# Mutating a minibinder against a Calditerrivibrio nitroreducens transcriptional repressor

The target is a transcriptional repressor from Calditerrivibrio nitroreducens.

Target sequence: MSEGNAEEILKRFNIRPNRNRIKVLNAIIGRDHTVSAVELISDLKDIDKTTIYRTLDLFEKKMIIMKDVDLDGVGHYCIRSKPNDPHTHFYCRECHKTMCKEIDKSIELNIVDEMVDSIEIKIVGVCKDCLQKKRS

Starting binder: GMTVEEATEIAEKLIKEYASLKDLKSKKGKKIRRKILNVFHKLEDKELDKVMIKLAKKIEKKKILRRVYELWGGNPDEPVYQAIKNN

Backbone model:
Amino acid sequence: MSEGNAEEILKRFNIRPNRNRIKVLNAIIGRDHTVSAVELISDLKDIDKTTIYRTLDLFEKKMIIMKDVDLDGVGHYCIRSKPNDPHTHFYCRECHKTMCKEIDKSIELNIVDEMVDSIEIKIVGVCKDCLQKKRS
Amino acid sequence: GMTVEEATEIAEKLIKEYASLKDLKSKKGKKIRRKILNVFHKLEDKELDKVMIKLAKKIEKKKILRRVYELWGGNPDEPVYQAIKNN
Repeated sequence: MSEGNAEEILKRFNIRPNRNRIKVLNAIIGRDHTVSAVELISDLKDIDKTTIYRTLDLFEKKMIIMKDVDLDGVGHYCIRSKPNDPHTHFYCRECHKTMCKEIDKSIELNIVDEMVDSIEIKIVGVCKDCLQKKRS
Repeated sequence: GMTVEEATEIAEKLIKEYASLKDLKSKKGKKIRRKILNVFHKLEDKELDKVMIKLAKKIEKKKILRRVYELWGGNPDEPVYQAIKNN
């Protein structure tokens, strides 16, 4: 059940929705956790790895995705809901997955006479699934 | 930035070399194919459209040209694809 239309998302960000770009974006959208380039290459065997890397570079440049480096040094990607939105990543130290989380409340910063370009929030803990496994 | 003329010249040479191979899936074939894709990815999409139209007039083996465009992500219903097919 896809609620997102990769083609419409690409058009909104002024990216021509070619076949490979649609496939890469769908592979990112279809996950409840971030995805690495290695995972995308493994999942999208019909797409040359050079094309996958260049597509990720294009998506990041156009602000449709963001890259985060996890505690193991591996780059992961997730969809960006809006340009310049605060980004919250939850890293689970048990299953090593990184998830994009939305903060329910606005963040008020007492910053005067400065321009803020971005806010990044990194949370480390144990995810719900891993907690449930421990308590069962 | 690579110009349209520079990209056309480089891509033409690479595509002709690729087309001359007995086995396109060989190690050498995969390497040349990646070089072609790297040239395409250095271009803005509209610049690639211009390059593909120029290549359609220069490359005799149209199936090979169509194949590399599809590997980049081109769709059969695009005007550029129709130009490749008709030349």

Every structure here is predicted, and every binding outcome is inferred from those structures rather than measured.

## R33Y/R34K/D49N

On binder helix 2, R33 and R34 form salt bridges with target D48, and R34 also lies near the like-charged target K49. On helix 3, binder D49 pairs with target R16.

The mutant is predicted to bind far worse, so the starting design remains the reference, the best design so far. The binder cannot be placed reliably. Removing the charges at 33 and 49 is a plausible cause, though the three mutations cannot be judged separately.

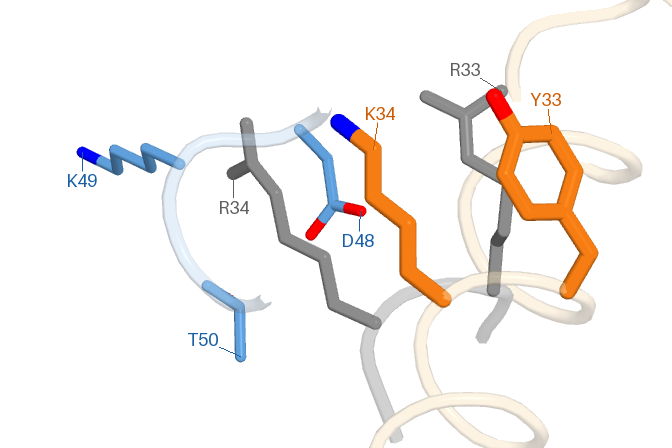
R33Y and R34K near target D48, K49 and T50, with old side chains gray, new ones orange and target residues blue. Only one of the repeated predictions is pictured each time, with dashes for its possible hydrogen bonds; the discussion ignores those that don't recur across predictions.

## G73H

Binder G73, in helix 4, makes a backbone-to-backbone hydrogen bond with target R19.

With histidine here, computed binding goes down and the mutation is dropped. H73 rests against target N18 and bonds to the backbone of target N20 instead, while binder W72 loses its hold on N18. The new contacts apparently do not repay what is lost, including the R19 bond.

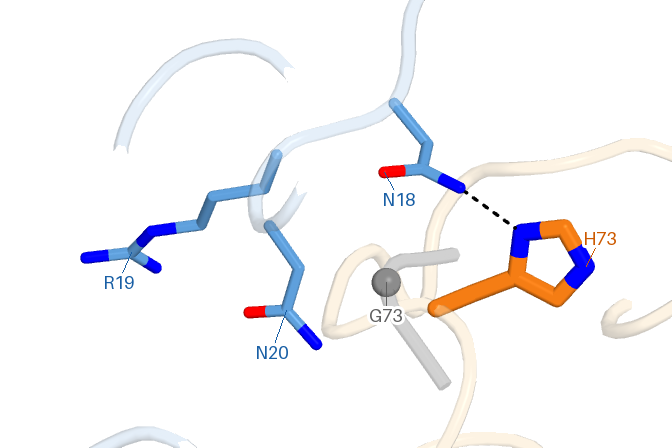
G73H beside target N18, R19 and N20.

## Y69N

Binder Y69, also in helix 4, only grazes target R16.

The modelled interface deteriorates sharply, leaving no dependable binding arrangement, and tyrosine stays. So slight a contact does not explain the result; perhaps the ring supports the binder's own fold.

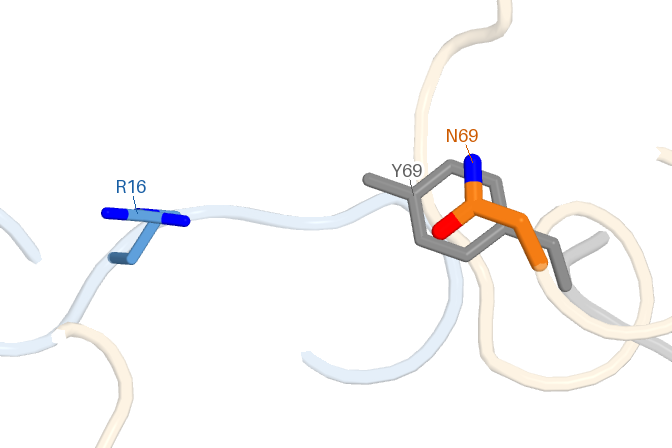
Y69N near target R16.

## H41E/D45F/G73Q

Binder H41, in helix 2, hydrogen-bonds to target T51 and touches target R54. Binder D45, in helix 3, forms salt bridges with target R16 and R21, and binder G73 holds the backbone of target R19.

Computed binding falls steeply, and none of the three is kept. The prediction settles on no clear complex. Putting a bulky, uncharged ring against two arginines is one suspect, but the other mutations may contribute.

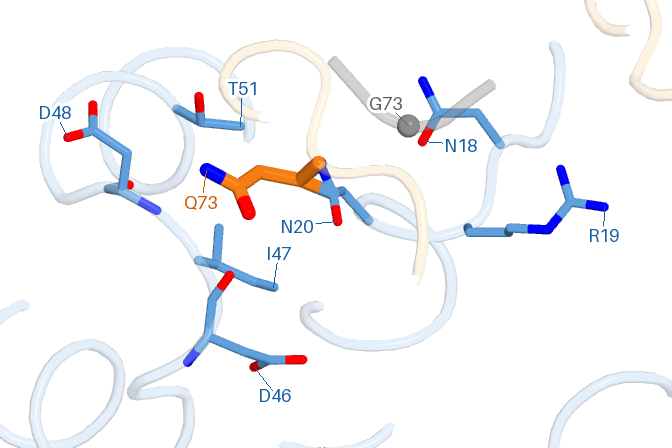
G73Q with target residues including N18, R19, N20 and D48.

## D23N/K46E/N87Q

Binder D23 and N87 lie in loops with no consistent target contact, while K46, in binder helix 3, brushes target R16.

Predicted binding is about the same, and the reference stands. N23 and Q87 remain unengaged, and E46 still only brushes R16. An opposite charge nearby seems to add little when no salt bridge forms.

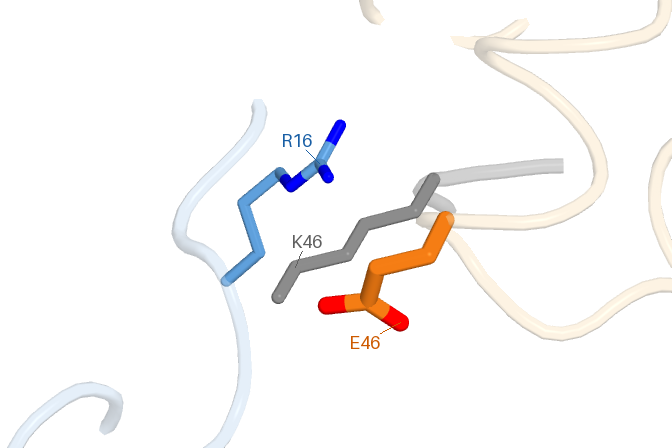
K46E near target R16.

## D45A

This mutation trims binder D45, which lies against target R16 and pairs with both it and target R21, to a methyl side chain.

The mutant is predicted to bind much worse and is set aside. It has no reliable docking position. Because D45 changes alone, this is good evidence that it matters, probably because its carboxylate anchors the two arginines.

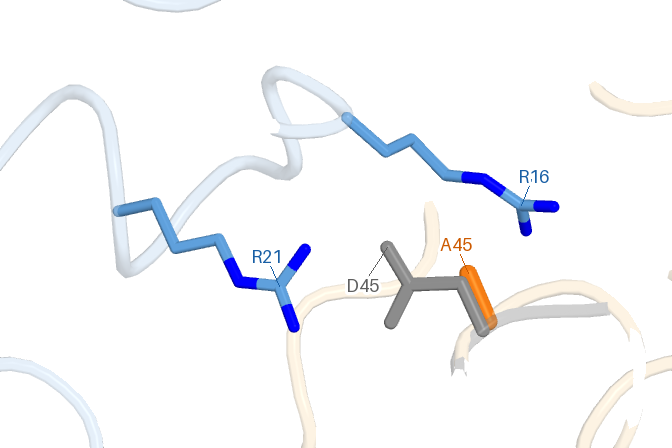
D45A laid onto the reference's pose, with target R16 and R21.

## R34N/H41S/G73Y

Binder R34 pairs with target D48 but sits close to target K49. Binder H41 contacts target T51 and R54, and binder G73 bonds to the backbone of target R19.

The modelled interface improves, and this mutant becomes the reference. N34 hydrogen-bonds to target T50, S41 touches target R54, and Y73 lies against target N18 while bonding to the backbones of both R19 and N20. Elsewhere, binder L37 gains contact with target T50, and binder L71 and W72 reach target T51, although W72 lets go of N18.

Relief of repulsion near K49 may help, as may the fuller backbone pairing: unlike H73, Y73 retains the R19 bond. No single mutation can be given the credit.

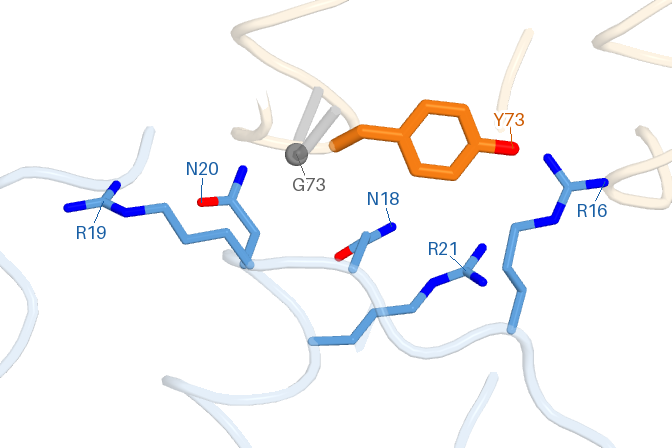
G73Y with target R16, N18, R19, N20 and R21.

## R33M

In the new reference, binder R33 still forms its salt bridge with target D48. Methionine is also long and flexible, but uncharged.

Computed binding drops, so the reference is unchanged. M33 finds no lasting partner, binder W72 loses target T51, and binder loop residue N75 loses target N18 and R19. The salt bridge may help position distant parts of the interface.

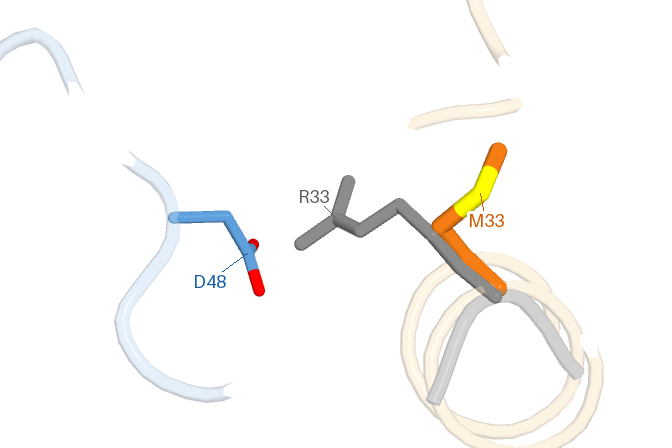
R33M near target D48.

## W72E

Binder W72, in helix 4, lays its ring against target T51 and R54, and its backbone hydrogen-bonds to target N20.

This mutant is predicted to bind worse, and tryptophan is retained. E72 keeps the backbone bond and gains a salt bridge with R54, but binder L37, N38 and L71 lose contacts with target T50, R54 and T51, respectively. A charge pair seems a poor substitute for a broad ring that helps seat its neighbours.

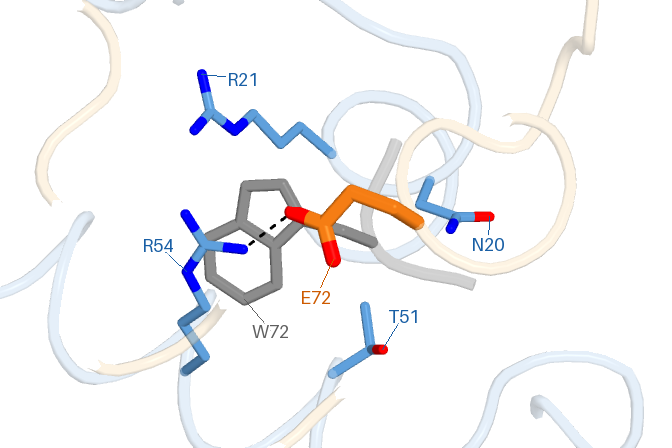
W72E with target N20, R21, T51 and R54.

## L37R/E44M/L71F

Binder L37, in helix 2, nestles against target D48 and T50. Binder E44, in a loop, pairs with target K62, and the backbone of binder L71, in helix 4, bonds to target N20 and T51.

A large fall in computed binding rules out the set. No trustworthy complex emerges. Larger side chains at 37 and 71 could crowd the interface, and methionine cannot keep the salt bridge, but these effects are not separated.

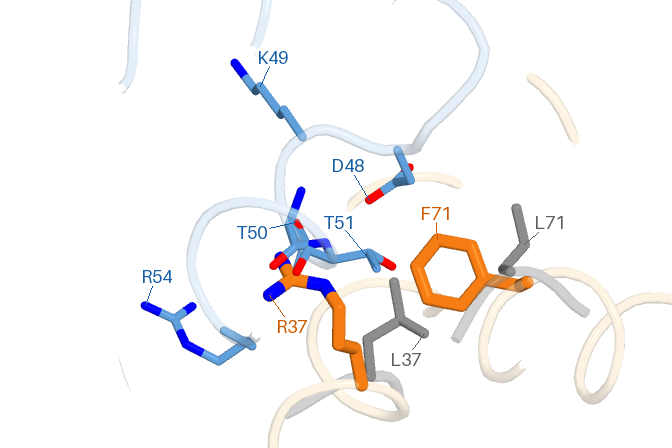
L37R and L71F laid onto the reference's pose, with target D48, K49, T50, T51 and R54.

## R33P

Proline now replaces binder R33, the helix 2 partner of target D48.

The modelled interface deteriorates, and proline is not adopted. P33 makes no stable target contact, and binder W72 and N75 lose the same contacts as with methionine. New links from binder E44 to target K61 and binder G74 to target R19 do not compensate. Proline can strain a helix, but the missing charge is the simpler explanation for both mutants.

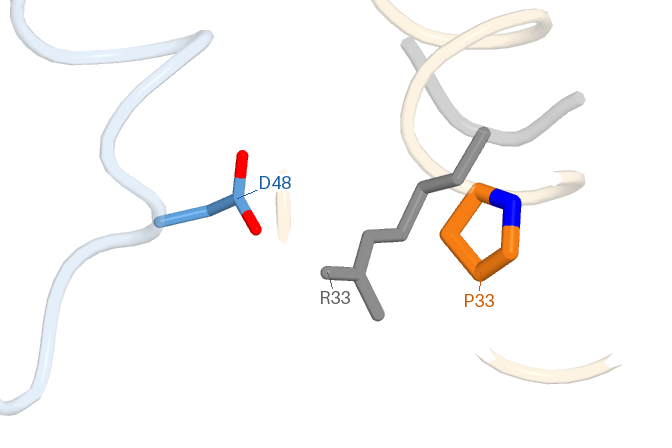
R33P near target D48.

## S41T/D49E/E70K

Binder S41 touches target R54, binder D49 pairs with target R16, and binder E70, in helix 4, makes glancing contact with target N20.

Computed binding goes far down, and the reference holds. The binder's placement becomes too uncertain to read contacts. An added methyl, a longer acid or the charge reversal could each be responsible; even the conservative-looking changes cannot be cleared.

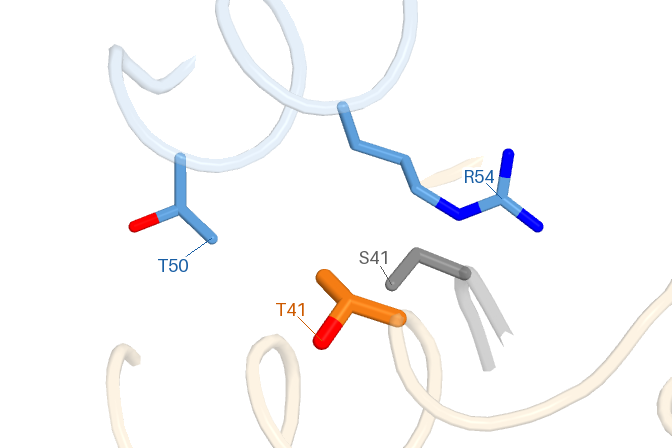
S41T near target T50 and R54.

## R33K

Binder R33, salt-bridged to target D48, becomes lysine, which ends in an amine instead of a guanidinium group.

The mutant is predicted to bind better and takes over as the reference. K33 keeps the salt bridge and also fits against D48, although binder N75 loses contact with target N18. Together with methionine and proline, this suggests that the position needs positive charge, and that the shorter lysine presents it more snugly.

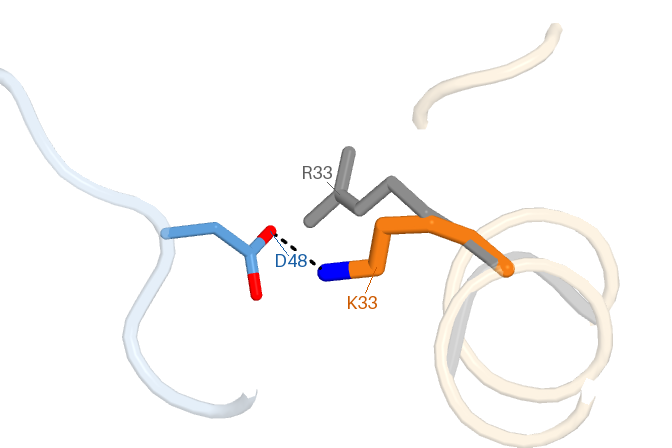
R33K near target D48.

## E70L/Y73F/G74K

Binder E70 skims target N20, and binder loop residue G74 skims target R19 and N20. Binder Y73 lies against target N18 and bonds to the R19 and N20 backbones.

The modelled interface deteriorates severely, and all three are discarded. With no credible complex, the cause is uncertain. Phenylalanine removes only a hydroxyl, whereas lysine at 74 could restrict the turn and bring positive charge near R19.

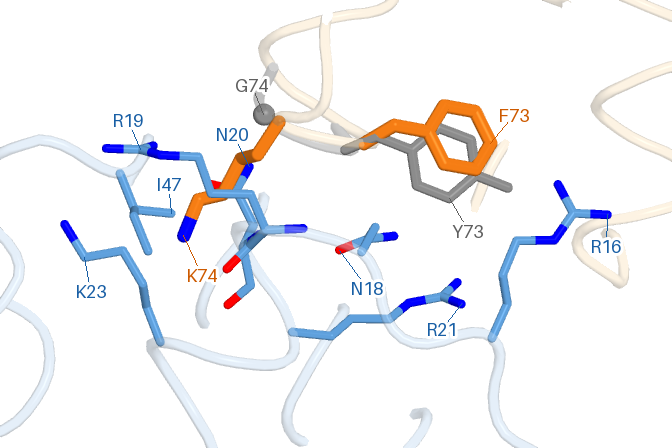
Y73F and G74K laid onto the reference's pose, with target residues including N18, R19 and N20.

## N34S/L37Q/E44D

Binder N34 hydrogen-bonds to target T50, binder L37 sits against target D48 and T50, and binder E44 pairs with target K62.

This combination is predicted to bind far worse and is not carried forward. Its position on the target is unresolved. The shorter side chains at 34 and 44 may fail to reach their partners, and glutamine may spoil leucine's nonpolar fit.

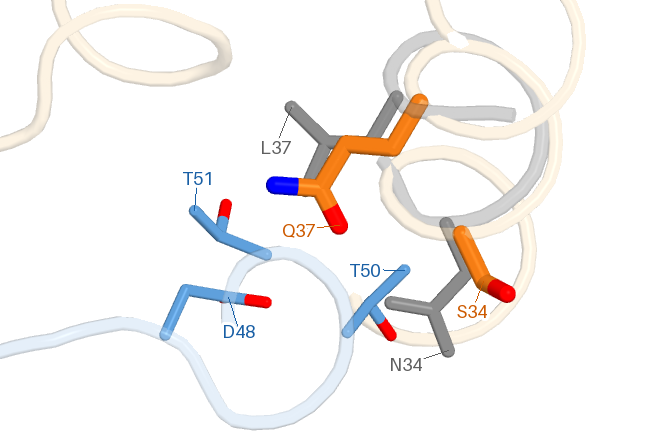
L37Q and N34S laid onto the reference's pose, with target D48, T50 and T51.

## D45S/D49Y/E70V

Binder D45 now touches target R16 and pairs with target R21, while binder D49 pairs with R16. Binder E70 lies at the edge of target N20.

Computed binding plunges, leaving the reference in place. No convincing docking is found. Losing both helix 3 acids is the likely cause, consistent with D45A, though E70V is not tested alone.

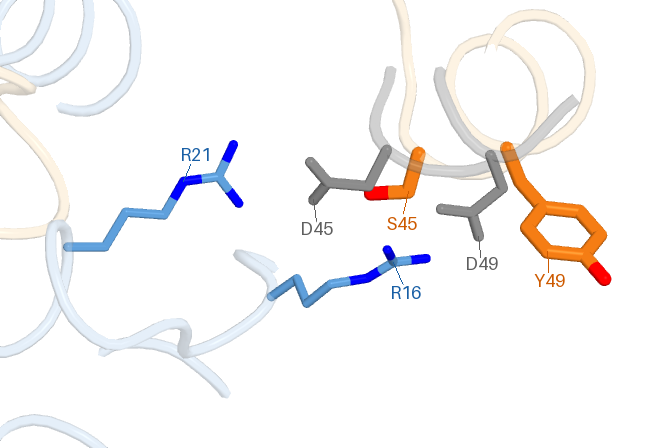
D45S and D49Y laid onto the reference's pose, with target R16 and R21.

## The final design: R33K/R34N/H41S/G73Y

The best design has a confidently modelled interface and is predicted to bind far better than the start.

Final binder: GMTVEEATEIAEKLIKEYASLKDLKSKKGKKIKNKILNVFSKLEDKELDKVMIKLAKKIEKKKILRRVYELWYGNPDEPVYQAIKNN

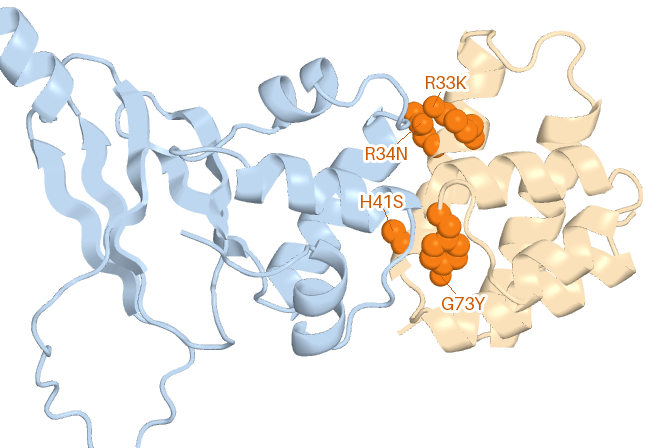
The final complex, with the target pale blue, the binder pale orange and side chains that differ from the start as orange spheres.

## What this target wants from a binder

The predictions favor complementary charges: aspartate at binder position 45 facing target R16 and R21, and a positive residue at 33 facing target D48, with lysine the best tried. They also favor tryptophan at binder 72 against target T51 and R54, and tyrosine at binder 69 despite its slight contact. Single mutations support each of these choices.

Other preferences rest on combined mutations and are less certain. They include acids at binder 49 and 44 for target R16 and K62, small neutral polar residues at binder 34 and 41 for target T50 and R54, and leucine at binder 37. Binder residues 71 to 73 hold target R19 and N20 through backbone hydrogen bonds, with tyrosine at 73 against target N18.

The predictions argue against neutralizing binder positions 33 or 45, replacing the aromatic rings at 69 or 72 with smaller polar groups, and disturbing the backbone pairing at the end of helix 4.